The target is Ribonuclease VapC from a Deltaproteobacteria bacterium.

Target sequence: MAVAALRTGEPGHARALRRCMPLFAGRDEIVVPSIFDLEVTAALVRRGVTPDRVAAFLARHLATRRLVGIGPRAVRTARAVVSTTRLRAADALYVWVAVREDLPLVTADREVIQRAPLAGARAVEP

Starting minibinder sequence: QPLSVAARLRRELGTDRLLQVLAADPAFVRGMIRAASEVDRLGPDSPEVRALSEQGRADLERAYAQ

Folding the sequences together gives this model.
Amino acid sequence: MAVAALRTGEPGHARALRRCMPLFAGRDEIVVPSIFDLEVTAALVRRGVTPDRVAAFLARHLATRRLVGIGPRAVRTARAVVSTTRLRAADALYVWVAVREDLPLVTADREVIQRAPLAGARAVEP
Amino acid sequence: QPLSVAARLRRELGTDRLLQVLAADPAFVRGMIRAASEVDRLGPDSPEVRALSEQGRADLERAYAQ
Repeated sequence: MAVAALRTGEPGHARALRRCMPLFAGRDEIVVPSIFDLEVTAALVRRGVTPDRVAAFLARHLATRRLVGIGPRAVRTARAVVSTTRLRAADALYVWVAVREDLPLVTADREVIQRAPLAGARAVEP
Repeated sequence: QPLSVAARLRRELGTDRLLQVLAADPAFVRGMIRAASEVDRLGPDSPEVRALSEQGRADLERAYAQ
């Protein structure tokens, strides 16, 4: 049953499903920069999901997410992360949150996994 | 023995929940869509959802312990 959902094929997809299941079963929480909502929205819209359904998805399935505000002070301190890791600005904000909160960053992006430790964050692949 | 990140968070926060920073990668967005669909279809307490959730939690705890 749930195994059929994994027929999209790659081992990374199967691991990502397993990694996400605790969140959606109501057991785990995430701490994310506030741009997370924008990034999820962009990804879902590109897959043809309407804006109303994106909002419902966030409200229904990610209600417990803790957003870290990204104001001018946060941007100034995150610049050091960019300088050290040479990651894209959005990726550097996730690394910055991981350092700030002393939490692991879960990502499938190999560049982030390789470079996040340069800024003092631990990144783990799903 | 040092406590895993997950065990430490449980002790310090009084919760059996794991905290993590989650990137909005394409693979993870697909995983989120799939996980949400299965929970809606089967229910959060179904044996299938519980099994996948336990596997995912075990994977995260192993990753955190390194």

Nothing here is measured: all structures and outcomes are computed predictions.

## Trial 1: Q66I

The binder swap Q66I leaves the ranking essentially unchanged. It makes the last residue hydrophobic, but the model cannot place the binder reliably with either side chain. The starting design remains the running best.

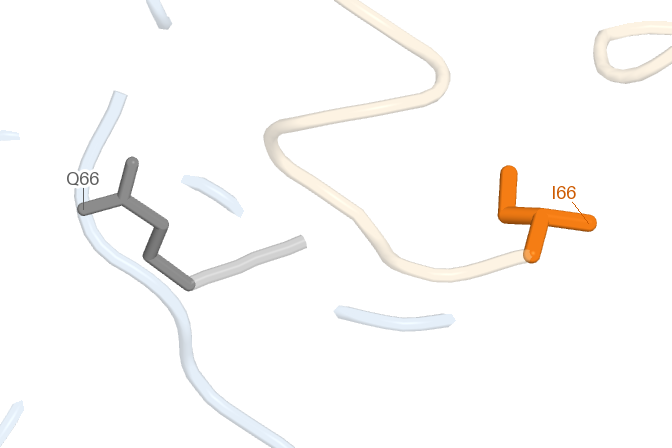
Q66I, with no target residue close enough to draw; close-ups show old side chains in gray, new ones in orange and target residues in blue. Throughout, dashed lines are the polar contacts of just the one model drawn; the text goes by what most predictions agree on, which may be fewer bonds.

## Trial 2: M32E, G56Y, D59E

Together, M32E, G56Y and D59E rank lower and are dropped. They add a charge to the binder's helix 2, and a ring and a longer acid to helix 3. The docking stays uncertain, so contacts cannot explain the result.

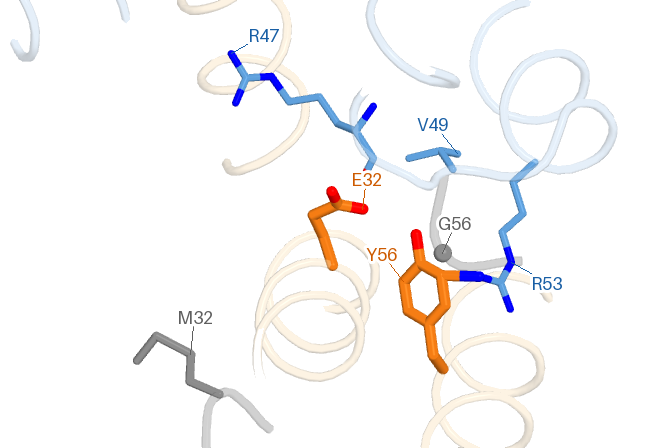
M32E and G56Y, with target R47, V49 and R53.

## Trial 3: F28L, S53I, R57Q

F28L, S53I and R57Q give a predicted loss. Helix 2 gives up an aromatic ring and helix 3 becomes less polar, still without a dependable binding position. None is kept.

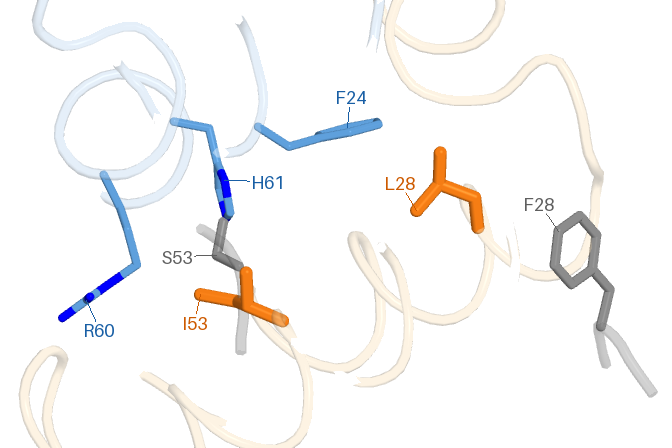
F28L and S53I, with target F24, R60 and H61.

## Trial 4: L22M, F28Y, V29N

With L22M, F28Y and V29N, the binder is predicted to bind more weakly. The swaps make its loop side chain more flexible and helix 2 more polar, but there is no trustworthy interface to interpret. The start stands.

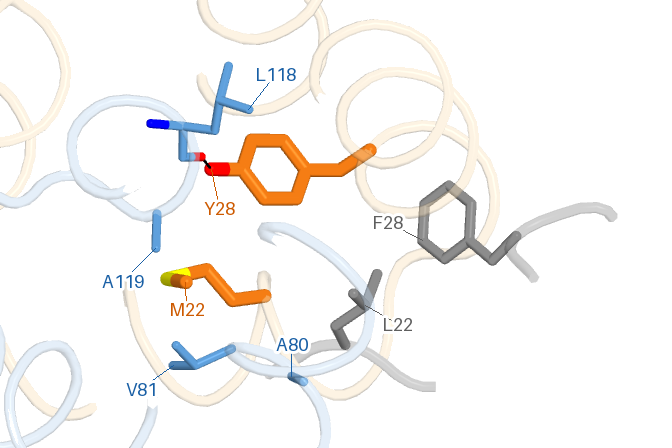
L22M and F28Y, with target A80, V81, L118 and A119.

## Trial 5: A36N, S53L

The pair A36N and S53L ranks lower and is set aside. Both enlarge small helical residues, though with the placement unresolved we cannot say whether size matters.

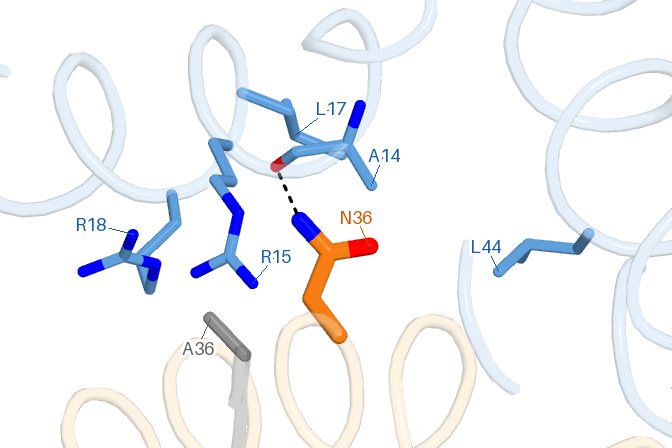
A36N, with target A14, R15, L17, R18 and L44.

## Trial 6: R8H, M32S, Y64V

R8H, M32S and Y64V bring a predicted loss and are discarded. Each helix has a large side chain shortened, and the model again settles on no binding mode.

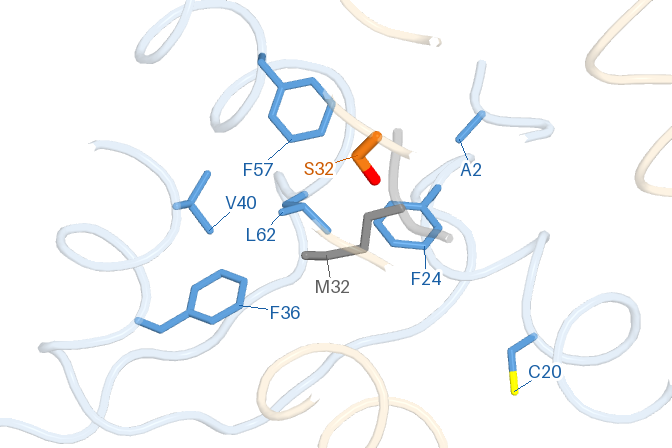
M32S, with target C20, F24, F36, V40 and F57.

## Trial 7: L18Y, D40R, D59L

Combining L18Y, D40R and D59L ranks below the start, which stays the running best. The binder becomes more positive, but its position is too uncertain to blame charge.

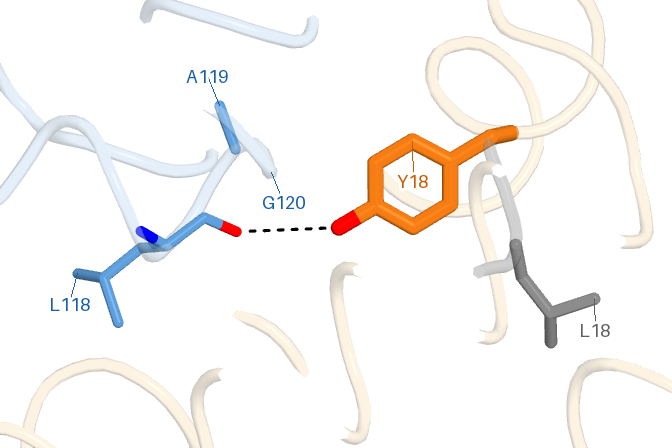
L18Y, with target L118, A119 and G120.

## Trial 8: L19Y, R34E, D59E

L19Y, R34E and D59E are predicted to bind more tightly, making a new running best. A credible interface now appears. In the binder's loop, Y19 rests against target E29 and L103. On helix 2, E34 hydrogen-bonds to target H13, and on helix 3, E59 forms a salt bridge with target R18.

The acids plausibly suit this arginine-rich part of the target. However, D59E was also part of the loss in trial 2, and no swap can be credited alone.

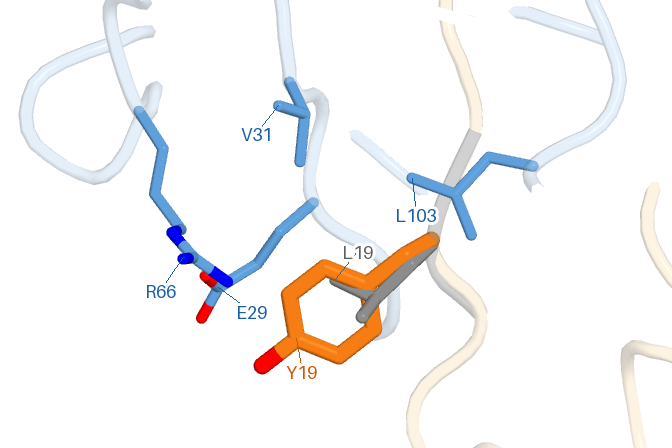
L19Y, with target E29, V31, R66 and L103.

## Trial 9: E12L, Q20K, R57H

E12L, Q20K and R57H rank higher and are carried forward. Binder L12, like the glutamate before it, has no lasting contact. K20 still touches target V106 but loses the backbone hydrogen bonds Q20 made to target E29 and V31, which hardly explains a gain.

Position 57 offers a likelier reason. The arginine only grazed target P22 and D28, whereas H57 lies against target R27 and hydrogen-bonds to D28. A mostly neutral side chain may sit more comfortably beside R27.

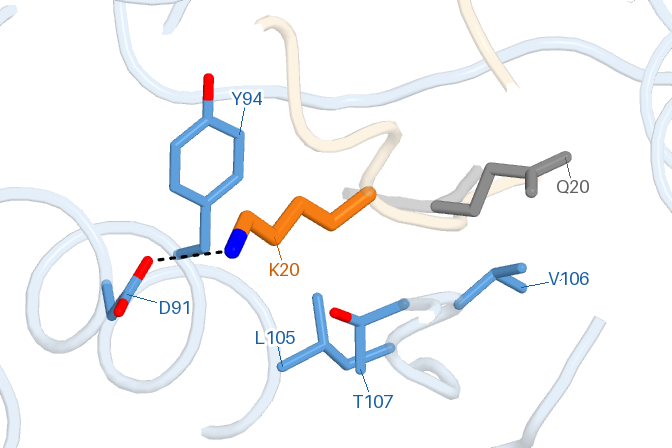
Q20K, with target D91, Y94, L105, V106 and T107.

## Trial 10: A36Y, E38Y, E54D

A36Y, E38Y and E54D produce a large predicted loss. The binder no longer docks reliably, and the swaps are dropped. Its A36 had nestled against target F24, F57 and H61, where a tyrosine may not fit. E38 only brushed target R7 and M21, while shortening E54 could break its salt bridge with target R27.

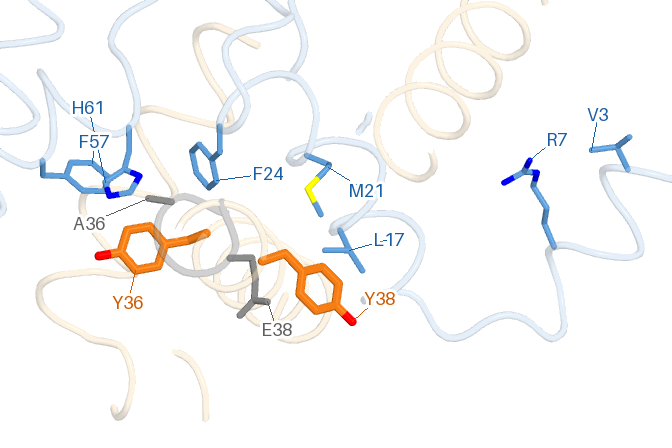
A36Y and E38Y, with target R7, M21, F24, F57 and H61.

## Trial 11: L22A, E34I, Q55F

The set L22A, E34I and Q55F ranks far lower and is not kept. The placement becomes uncertain, although the old contacts were modest: binder L22 had no persistent partner, E34 skimmed target H13 and L17, and Q55 leaned on target R18. These do not explain so large a fall.

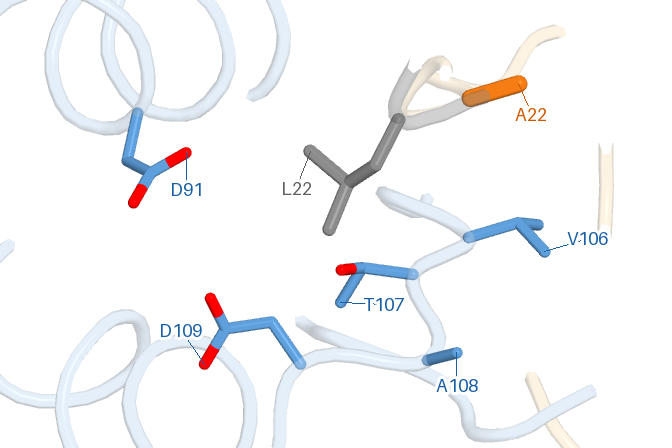
L22A, with target D91, V106, T107, A108 and D109.

## Trial 12: F28N, L52I

F28N with L52I is a predicted gain and becomes the running best. Binder F28 had pressed against target A16, V106, T107 and P126. The smaller N28 instead hydrogen-bonds to the backbone of V106, so a polar group may suit this strand edge better than a ring.

On helix 3, I52 keeps the leucine's contact with target M21 and adds R18. Binder M32 also gains a contact with target C20, while E59 loses a salt bridge to target R19. Either swap could be responsible.

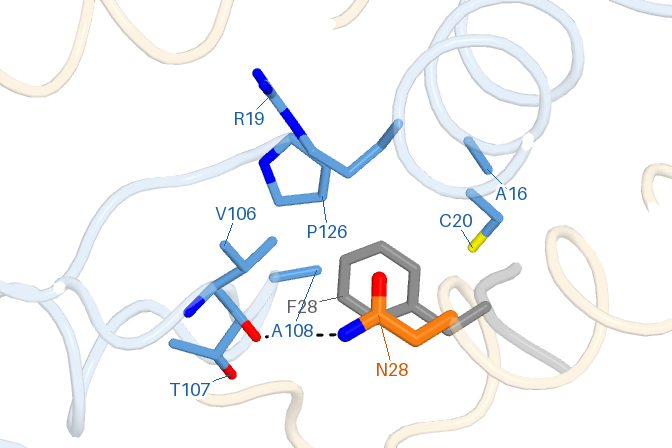
F28N, with target A16, R19, V106, T107 and P126.

## Trial 13: V29I, D40E, R50Q

After V29I, D40E and R50Q, the design is predicted to bind more tightly, and all three stay. Binder V29 touched target A43, and the longer I29 reaches V40 too. E40 keeps the aspartate's salt bridge to target R60 and hydrogen bond to H61, and now also lies against H61.

R50Q removes a positive charge close to target R27, leaving a glutamine that just grazes target A25. Fuller packing and less repulsion are both plausible contributors.

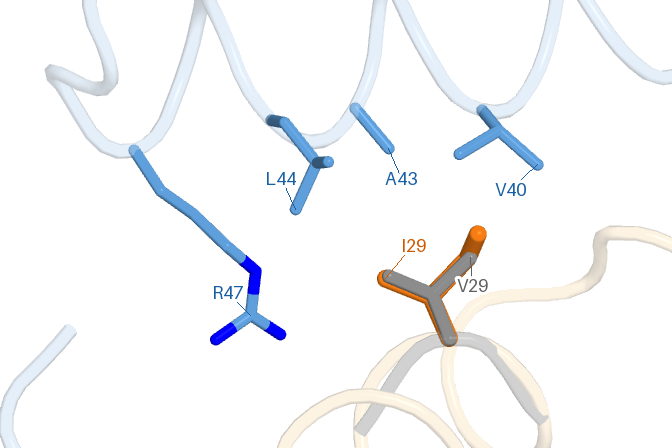
V29I, with target V40, A43, L44 and R47.

## Trial 14: H57E

H57E ranks higher and takes over as the running best. The histidine touched target R27 and hydrogen-bonded to D28. The glutamate forms a salt bridge with R27 and rests on target P22.

This swap comes alone, so the predicted gain belongs to it, although some contacts elsewhere also shift. Position 57 has now gone from positive to mostly neutral to negative, consistent with target R27 favoring an opposite charge.

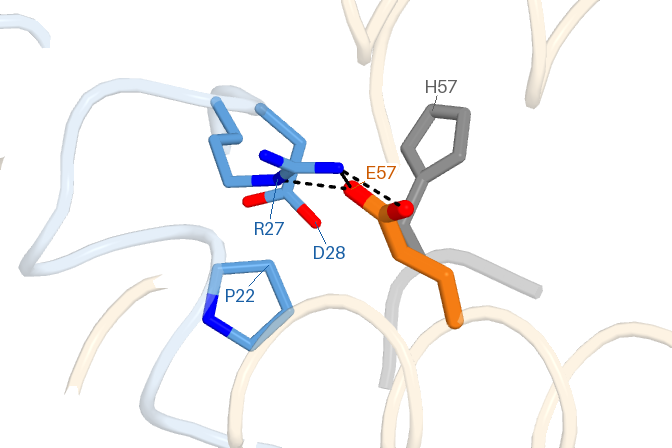
H57E, with target P22, R27 and D28.

## Trial 15: R17M, K20Q, L22A

R17M, K20Q and L22A are predicted to bind far more weakly and are dropped. Binder position 17 has no lasting partner either way. In the running best, however, K20 makes a salt bridge with target D28 and backbone hydrogen bonds to target E29 and V31, while L22 sits against target I30 and V106.

The binder shifts, neither Q20 nor A22 holds a contact, and its Y19 leaves target E29 and V31. The loop appears to have lost its grip. Glutamine at 20 made those backbone bonds before trial 9, so its effect may depend on the accompanying swaps.

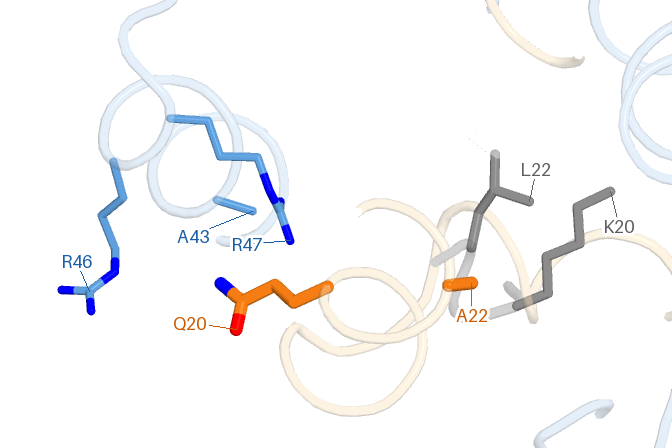
K20Q and L22A, with target A43, R46 and R47.

## Trial 16: Y19V, L22K, A23D

Y19V, L22K and A23D rank far lower, so the running best stands. No dependable docking survives. Valine cannot reproduce the hydrogen bond from binder Y19 to target E29, and offers less surface to target V31 and L103.

Lysine puts a charge where binder L22 met target I30 and V106. Aspartate adds another where A23 paired with the backbone of target V106 and touched T107. Burying either charge would probably be costly.

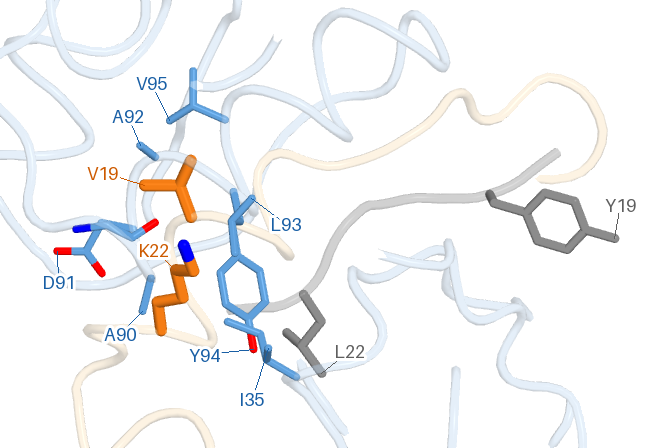
L22K and Y19V, with target I35, D91, L93, Y94 and V95.

## Trial 17: L22I, A24N, S53W

L22I, A24N and S53W cause a large predicted loss and are discarded. Again the model cannot place the binder. Isoleucine preserves the hydrophobicity of L22 but changes its shape against target I30 and V106. Binder A24 fitted against target F36 and E39, and S53 against target P22 and R27, so the larger replacements may crowd those sites.

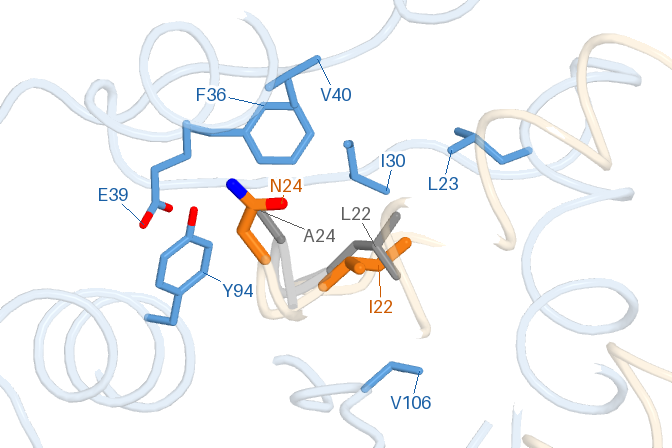
L22I and A24N, with target I30, F36, E39 and V106.

## Trial 18: R17S, V21P, E34D

With R17S, V21P and E34D, the design ranks far lower, and none is retained. Binder V21 had rested on target A98, L103 and L105, pairing its backbone with target P104 and V106. Proline lacks the backbone NH such pairing needs, which makes it the likeliest cause.

The binder moves, P21 holds no contact, and its Y19 loses target E29 and V31. S17, previously out of contact, brushes the target near V106, and D34 hydrogen-bonds to target H13, which E34 only skimmed. Neither compensates.

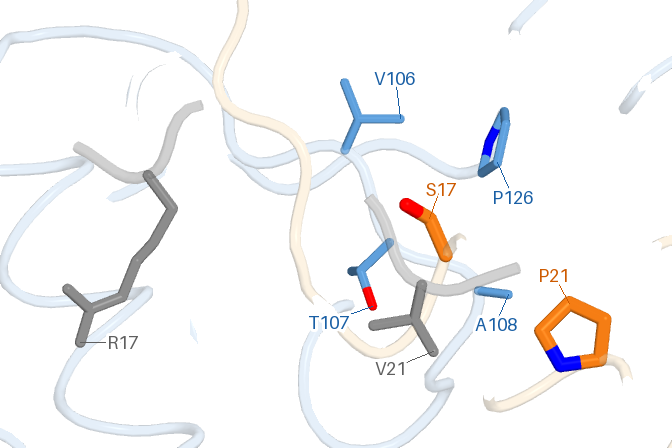
V21P and R17S, with target V106, T107, A108 and P126.

## The overall best

The design from trial 14 is the overall best, ranking far above the start with a confidently predicted interface. It carries E12L, L19Y, Q20K, F28N, V29I, R34E, D40E, R50Q, L52I, R57E and D59E.

Final sequence: QPLSVAARLRRLLGTDRLYKVLAADPANIRGMIEAASEVERLGPDSPEVQAISEQGEAELERAYAQ

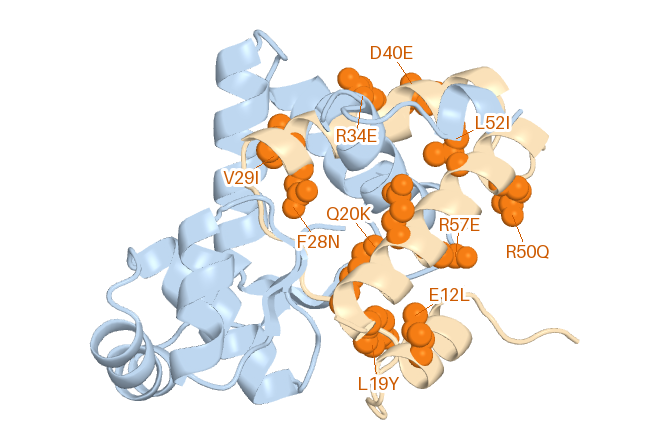
The whole final complex, with the target in pale blue, the binder in pale orange and side chains that differ from the start as orange spheres.

## What this target wants

The predictions favor a binder loop that pairs like a strand with the target, using the backbone of positions 20, 21 and 23 to meet target E29, V31, P104 and V106. Its favored side chains are tyrosine at 19, lysine at 20 for target D28, hydrophobic V21 and L22, and small A23 and A24. Just beyond, binder D25 and N28 hydrogen-bond to the target's V106 to A108 segment.

On helix 2, they favor hydrophobic residues at 29, 32 and 33 against target C20, F24, F36, V40 and L44. Alanines at 35 and 36 sit close to target F24, and E40 reaches target H61. On helix 3, they favor isoleucine at 52 against target M21, a small residue at 53, neutral glutamine at 50, and glutamates at 57 and 59 for target R27 and R18.

The predictions argue against proline at 21, charges at 22 and 23, larger side chains at 24, 36 and 53, and positive charge near target R27. Most of these preferences are inferred from grouped swaps; only the predicted advantage of glutamate over histidine at 57 is isolated.